Fitting an antibody around the serine of an acyl carrier protein

At the start of one helix sits a serine, the residue on which acyl carrier proteins bear their phosphopantetheine arm. Our target is such a protein from Lactobacillaceae, and our binder is an antibody Fv. Everything said here about structures and binding comes from computed predictions, with nothing measured.

The target sequence: MALSREQIYEKLECEVAKRFEVSKDKIEGDHDFVKEIGADSIDVVELVVEVEDEFDIEIPDEELDSLTTLNKVSDYVYEHQGK

The starting antibody: VH: QVQLQQSGPELVRPGVSVKISCKGSGYTVRVLGEHWVKQSHAKSLEWIGVFEFIFKEINYNQKFKGRATMTVDKSSSTAYMELARLTSEDSAIYYCARLYLLSPRGGLDEYWGQGTSVTVSS VL: DIVLTQSPASLAVSLGQRATISCRASESIYKFGRNRLNWFQQKPGQPPKLLISAATKLASGVPARFIGSGSGTDFSLNIHPVEEDDTAMYFCQQTVKVPETFGGGTKLEIK

This is the structural model for those sequences.
Amino acid sequence: MALSREQIYEKLECEVAKRFEVSKDKIEGDHDFVKEIGADSIDVVELVVEVEDEFDIEIPDEELDSLTTLNKVSDYVYEHQGK
Amino acid sequence: QVQLQQSGPELVRPGVSVKISCKGSGYTVRVLGEHWVKQSHAKSLEWIGVFEFIFKEINYNQKFKGRATMTVDKSSSTAYMELARLTSEDSAIYYCARLYLLSPRGGLDEYWGQGTSVTVSS
Amino acid sequence: DIVLTQSPASLAVSLGQRATISCRASESIYKFGRNRLNWFQQKPGQPPKLLISAATKLASGVPARFIGSGSGTDFSLNIHPVEEDDTAMYFCQQTVKVPETFGGGTKLEIK
Repeated sequence: MALSREQIYEKLECEVAKRFEVSKDKIEGDHDFVKEIGADSIDVVELVVEVEDEFDIEIPDEELDSLTTLNKVSDYVYEHQGK
Repeated sequence: QVQLQQSGPELVRPGVSVKISCKGSGYTVRVLGEHWVKQSHAKSLEWIGVFEFIFKEINYNQKFKGRATMTVDKSSSTAYMELARLTSEDSAIYYCARLYLLSPRGGLDEYWGQGTSVTVSS
Repeated sequence: DIVLTQSPASLAVSLGQRATISCRASESIYKFGRNRLNWFQQKPGQPPKLLISAATKLASGVPARFIGSGSGTDFSLNIHPVEEDDTAMYFCQQTVKVPETFGGGTKLEIK
């Protein structure tokens, strides 16, 4: 049973809010984790590791530098879930 | 187990450059970054910079910017640090250190090379 | 630059007892849910070895008798029980701001 794009976004929004200590109502799906939120590469990788575990997917290293916003991570998960 | 092998000791005159290599061997793991650290007399540790693998960014300690150059050859799993215009104050042991993601549940770990002794004498 | 002040500079501890090493940062090194402090052990003639990351997380293969604690600016490494193999230099490191910086080190001897 695959999750909808909206269900994935909501799960990831909660994780982003927790990890980056921001209010959910202030999270925008197109905000860059590094440039606008101030995450470093380790923060992003740790988020990605939690995403891999949560959704039982594997994200190749070469994809990591493109997964810089909540929208991009959600799109990736939606497209690769169940694979 | 991750193993890092650095190039051998260097004895050089002032004003020249030295290029130190750091080659990974053994296991395949997700590599996040390559740090370089100087250890001078008796114990003090000084961070030179990091080559960050994910975003391919290089950050130098300002004290070494313009003299230190960090590069990576992915095909050989080898990182390099070149230090230019050496003086006696650069005599030290130089370490590479790699930051790894061991697994989703294993977390982050950091492994160090054996060190490269650089001696600058006139 | 963030200055890390370690104390004591050296200590001698009897086998089986507790060693406590402190590290104080000149400003908070907390960011995004983590205290960005590492502890390293360096035995004579060897490179540093990571013991603890994020102030409290044991590195792979490190015994549970190494305990990191603290937050914000004040951190400690406790070793209990101390074993003969623990004779080494110990360094803290912050990774929150460039340049990353290290404490001055603490020499631990087993008497």

H: marks the antibody's heavy chain and L: its light chain, each numbered sequentially, while unprefixed residues belong to the target. The serine is S41. Around it lie hydrophobic residues such as V34, I42, V44, V45 and L64, and acids such as D40, D43, E46, D61 and D65. The starting design is our first running best.

We begin with H:F55Y, H:L108R and L:K31S, and predicted binding is weaker. H:F55 in CDR-H2 lies against V34, S41, V44 and D65, whereas the more polar tyrosine keeps only V34 and S41. The short serine loses the lysine's hydrogen bond to the G38 backbone. New salt bridges from H:R108 to D43 and E46 apparently do not compensate.

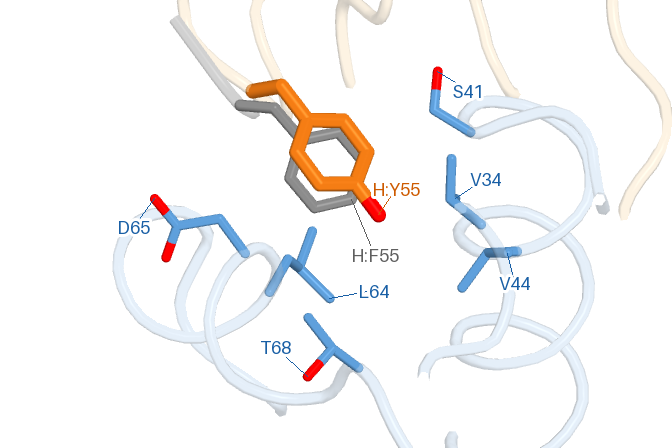
H:F55Y near V34, S41, V44 and D65, with the old side chain gray, the new one orange and target residues blue. Here and below, any dashes link polar atoms that lie close in one sampled model; the text follows the consensus of the predictions, so the two can differ.

The next candidate, H:L108I with L:R36Y, scores below the running best. The isoleucine shifts from E46 to I42. In CDR-L1, L:R36 forms salt bridges with D40 and D43, but tyrosine offers only a hydrogen bond to D43. These acids probably prefer a positive partner.

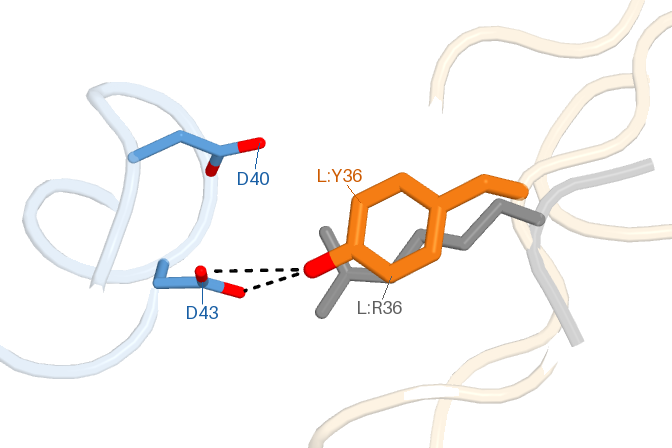
L:R36Y beside D40 and D43.

With H:I54Y, H:L108K and L:F32S, predicted binding is much weaker. The antibody cannot be placed reliably, so we know only the old contacts: H:I54 on V45 and L64, H:L108 on E46, and L:F32 across F20, I37, G38 and A39. Serine could hardly cover that last patch, though any of the changes may be responsible.

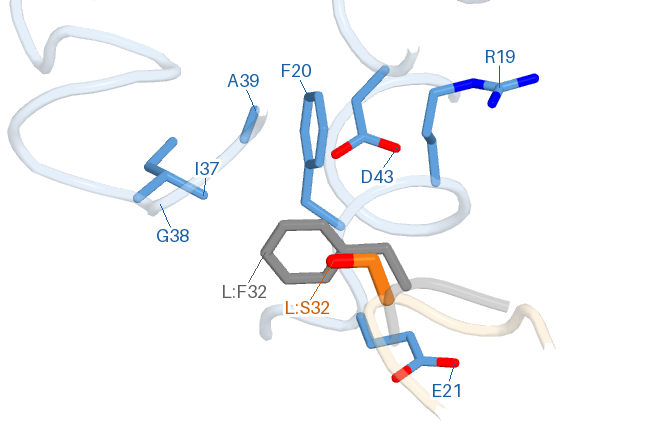
L:F32S, laid onto the earlier pose, near F20, I37, G38 and A39.

Combining H:L32V, H:L108V and L:F32R greatly reduces predicted binding. Again no dependable complex emerges. The valines shorten side chains that reached V45 and E46, and arginine replaces the ring beside F20, but we cannot separate their effects.

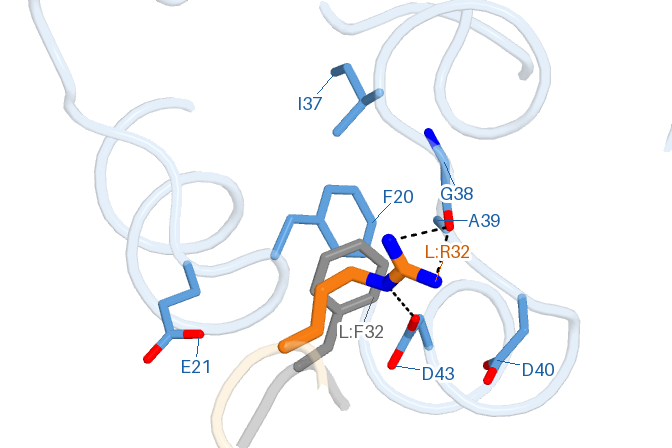
L:F32R near F20, I37, G38 and A39.

Now take H:R30H, L:Y30W and L:R36T, which together score below the running best. H:R30 in CDR-H1 pairs with E52 and D61 and hydrogen-bonds to the I59 backbone; the shorter, mostly neutral histidine reaches only D61. Tryptophan touches E21 without the tyrosine's hydrogen bond, and threonine lets go of D40 and D43. Lost charge pairing is a plausible cost.

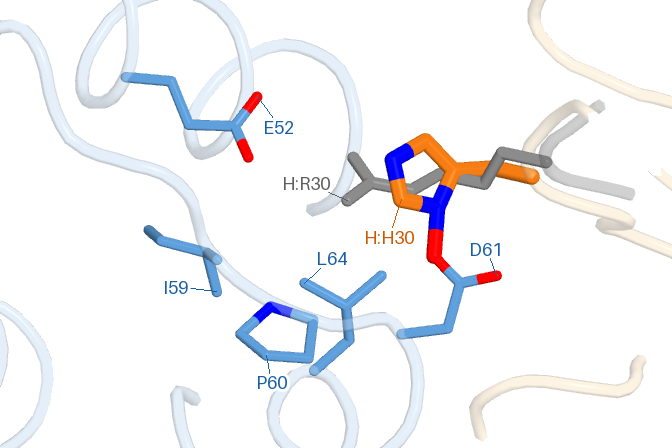
H:R30H near E52, I59 and D61.

For H:L101M, L:Y30F and L:F32Y, predicted binding is reduced. Methionine meets V49 as leucine did. Without its hydroxyl, L:F30 only grazes E21, while L:Y32 gains a hydrogen bond to the G38 backbone but leaves I37. Even conservative swaps can rearrange contacts along this edge.

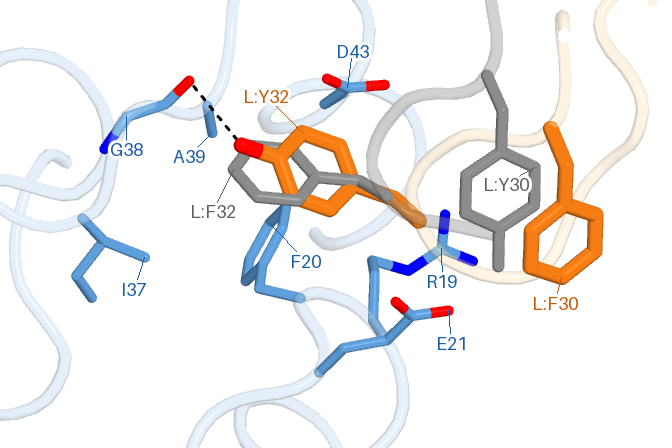
L:F32Y and L:Y30F near F20, E21, I37 and G38.

With H:I54P and H:L102V, predicted binding is stronger, and both are carried forward. Proline keeps L64 and trades V45 for V44, while H:102 has no lasting target contact in either form. The H:L32 backbone now hydrogen-bonds to S41, H:F55 reaches L67, and H:E57 meets V34. Proline's rigid ring may settle CDR-H2 into a better fit.

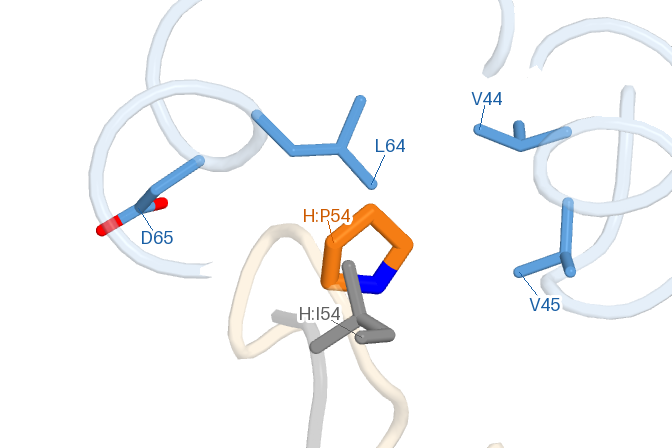
H:I54P near V44, V45 and L64.

The candidate carrying H:E52M, H:F55N and L:R36G scores far below this new running best. No reliable arrangement is found. It replaces the glutamate against S41, the ring spanning V34, V44, D65, L67 and T68, and an arginine paired with D40 and D43, disturbing both chains' contacts at once.

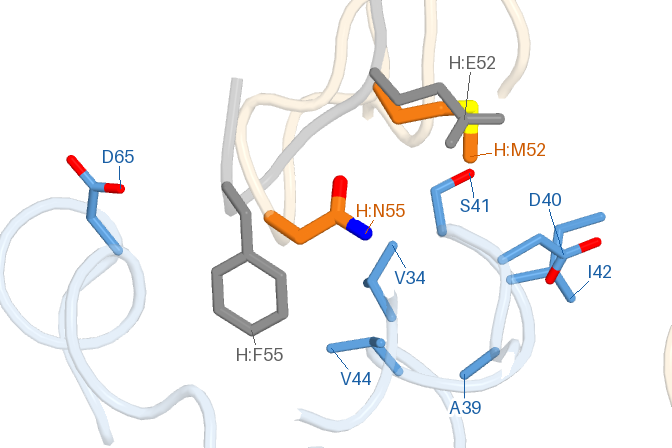
H:F55N and H:E52M, laid onto the earlier pose, near V34, S41 and V44.

Pairing H:F55N with L:F32Y also makes predicted binding much weaker. The complex is too uncertain to read. L:F32Y allowed a defined interface in an earlier candidate, so suspicion falls on H:F55N: a small polar amide seems a poor cover for V34 and V44.

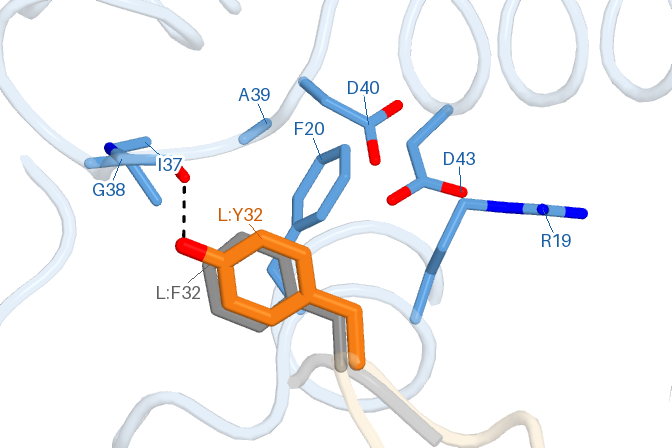
L:F32Y near F20, I37 and G38.

Next come H:E57N, H:R105H and L:F32R, and predicted binding is reduced. Asparagine loosens the contact with V34, and H:105 stays marginal. L:R32 leaves I37 but hydrogen-bonds to the F20 and G38 backbones and pairs with D43. Elsewhere, H:R30 loses its salt bridge to D61, and H:L99 and H:L108 leave I42, which may outweigh those gains.

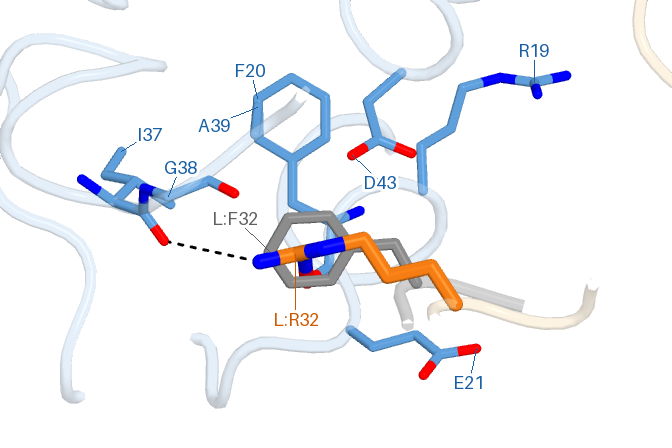
L:F32R near F20, G38 and D43.

H:L32A with L:Y30F scores below the running best. Alanine preserves the backbone hydrogen bond to S41 but cannot reach I42 and V45 as leucine does. L:30 only brushes E21 either way, so lost hydrophobic contact is the likelier explanation.

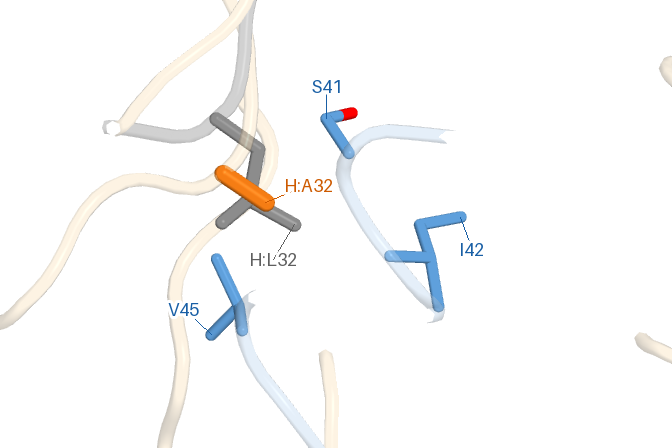
H:L32A beside S41, I42 and V45.

Under H:P54G, H:G106S and L:R34K, predicted binding is weaker. Flexible glycine gives up V44 and scarcely meets L64, and the H:L32 bond to S41 disappears. H:S106 loses a faint contact with E46. Lysine keeps the salt bridge to E46 but drops D43, perhaps because it lacks arginine's broad charged head.

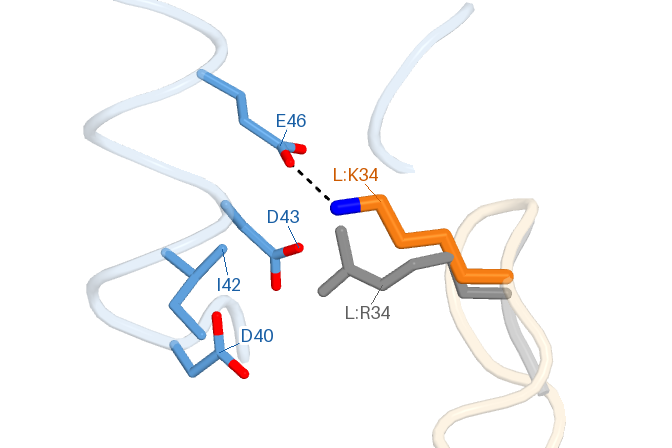
L:R34K near D43 and E46.

With H:E52M, H:K56D and H:E57Y, predicted binding is improved, and this candidate becomes the running best. Methionine moves from S41 to V34 and D40. Where glutamate touched only V34, tyrosine also lies along D32 and K35 and hydrogen-bonds to D32. H:D56 turns a salt bridge with D65 into a likely repulsion, although H:K74 now pairs with that acid. Broader coverage around V34 may explain the gain.

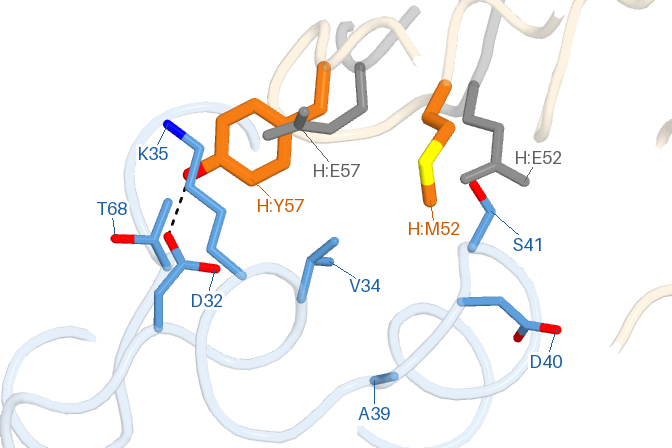
H:E57Y and H:E52M near D32, V34, K35 and D40.

Making H:R30H, H:P54A and H:L101F together sharply reduces predicted binding. The antibody has no trustworthy placement. The old residues supplied a salt bridge to D61, contact with V44 and L64, and contact with V45, and we cannot tell which matters most.

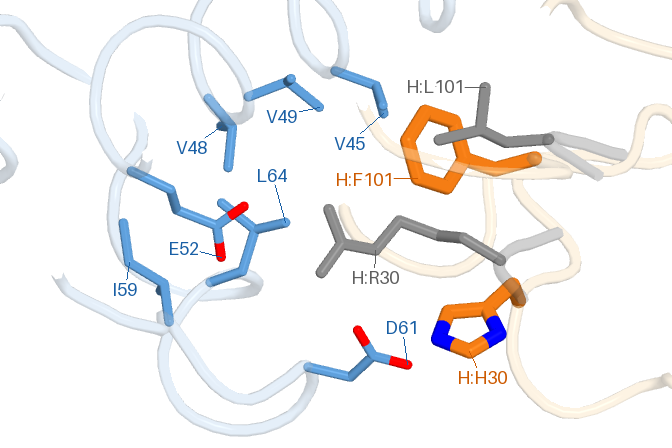
H:R30H and H:L101F, laid onto the earlier pose, near V45, V49 and D61.

The combination of H:P54L, H:Y57L and H:L101I scores far below the running best. H:L54 adds S41 and V45 to the proline's contacts, and H:I101 adds V49. However, H:L57 abandons D32, V34 and K35, and the backbones of H:L32 and H:F53 release S41, though that of H:L54 bonds to it. Extra hydrophobic contact seems unable to replace the tyrosine's role.

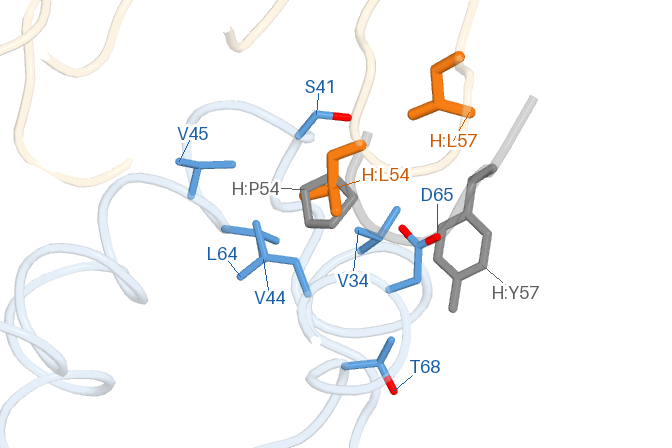
H:P54L and H:Y57L near V34, S41, V44 and L64.

For H:G33D, H:P104L and L:E100Y, predicted binding is stronger, and all are kept. Aspartate accepts a hydrogen bond from S41, which glycine did not engage. In CDR-H3, proline merely skimmed V49, whereas leucine rests on V48 and I59 and bonds to D61 through its backbone. H:R30 moves its salt bridge from D61 to D65. L:100 stays off the target, so the heavy-chain changes look the likelier contributors.

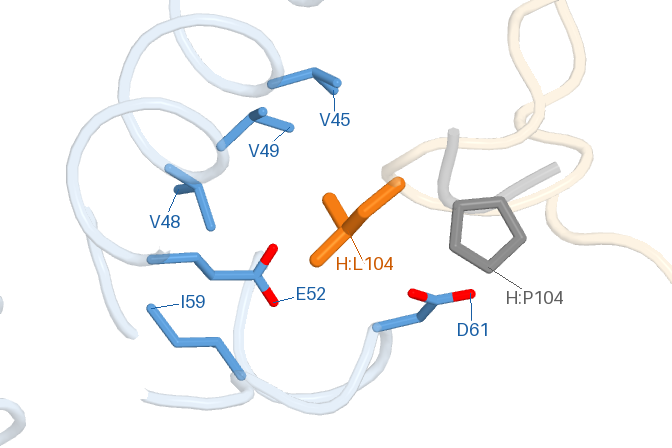
H:P104L near V48, I59 and D61, with the old binder laid onto the new pose.

With H:F55L, H:L101I and H:L104F, predicted binding is reduced. H:F104 spreads onto V45, P60 and L64 but loses the backbone bond to D61, and H:I101 keeps V45 while leaving D61. H:L55 retains V34 and gives up S41, V44 and T68, again suggesting that phenylalanine suits that spot.

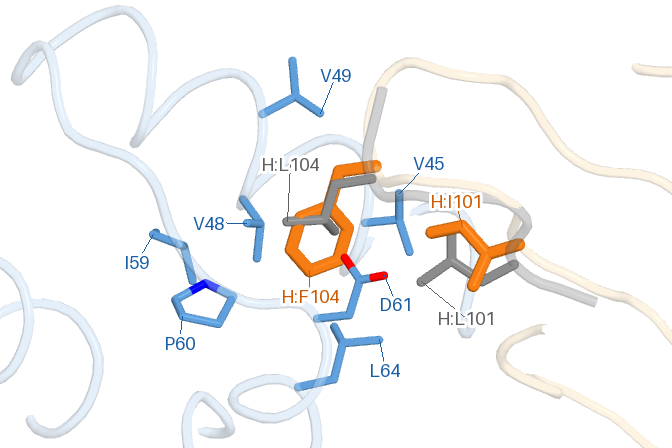
H:L104F and H:L101I near V45, V48, I59 and D61.

A candidate with H:F53I, H:D109R and L:V98Y scores above the running best and replaces it. None of these positions holds a steady target contact before or after, so the contacts do not explain the gain.

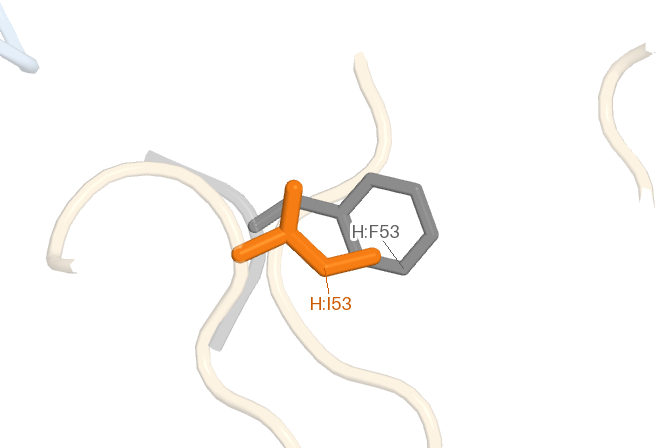
H:F53I, with no target residue close enough to be drawn.

That design is the best overall, with a confidently modelled interface and far stronger predicted binding than the start. It carries H:G33D, H:E52M, H:F53I, H:I54P, H:K56D, H:E57Y, H:L102V, H:P104L, H:D109R, L:V98Y and L:E100Y.

Its sequence: VH: QVQLQQSGPELVRPGVSVKISCKGSGYTVRVLDEHWVKQSHAKSLEWIGVFMIPFDYINYNQKFKGRATMTVDKSSSTAYMELARLTSEDSAIYYCARLYLVSLRGGLREYWGQGTSVTVSS VL: DIVLTQSPASLAVSLGQRATISCRASESIYKFGRNRLNWFQQKPGQPPKLLISAATKLASGVPARFIGSGSGTDFSLNIHPVEEDDTAMYFCQQTVKYPYTFGGGTKLEIK

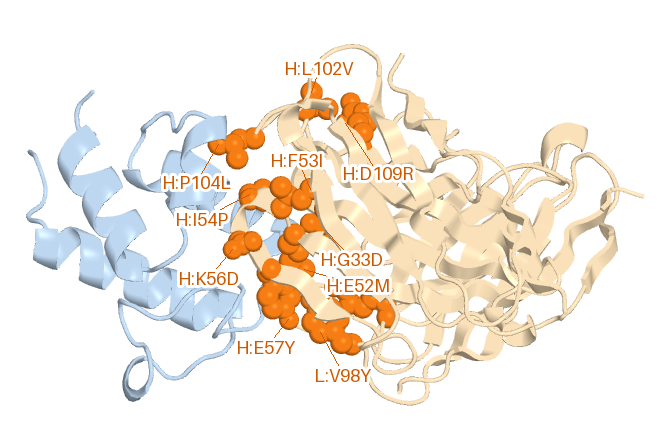
The whole final complex, with the target pale blue, the binder pale orange and side chains that differ from the start as orange spheres.

So what does this target want? Since changes always came in groups, single positions are judged by inference. The predictions favor a hydrogen-bond partner for S41, here H:D33, within a largely hydrophobic surround. That means phenylalanine at H:55 over V34 and V44, tyrosine at H:57 along V34 and K35, methionine at H:52 and a rigid proline at H:54. They favor leucines at H:32 beside S41, H:99 and H:108 on I42, H:101 on V45, and H:104 on V48 and I59, with phenylalanine at L:32 against F20.

For the acids, they favor arginines: L:R34 and L:R36 at D40 and D43, H:R30 at D65, and H:R105 at E52 and D53. They disfavor candidates that shorten or neutralize these arginines, trim H:L32, or replace the rings at H:55, H:57 and L:32, even when new contacts appear elsewhere.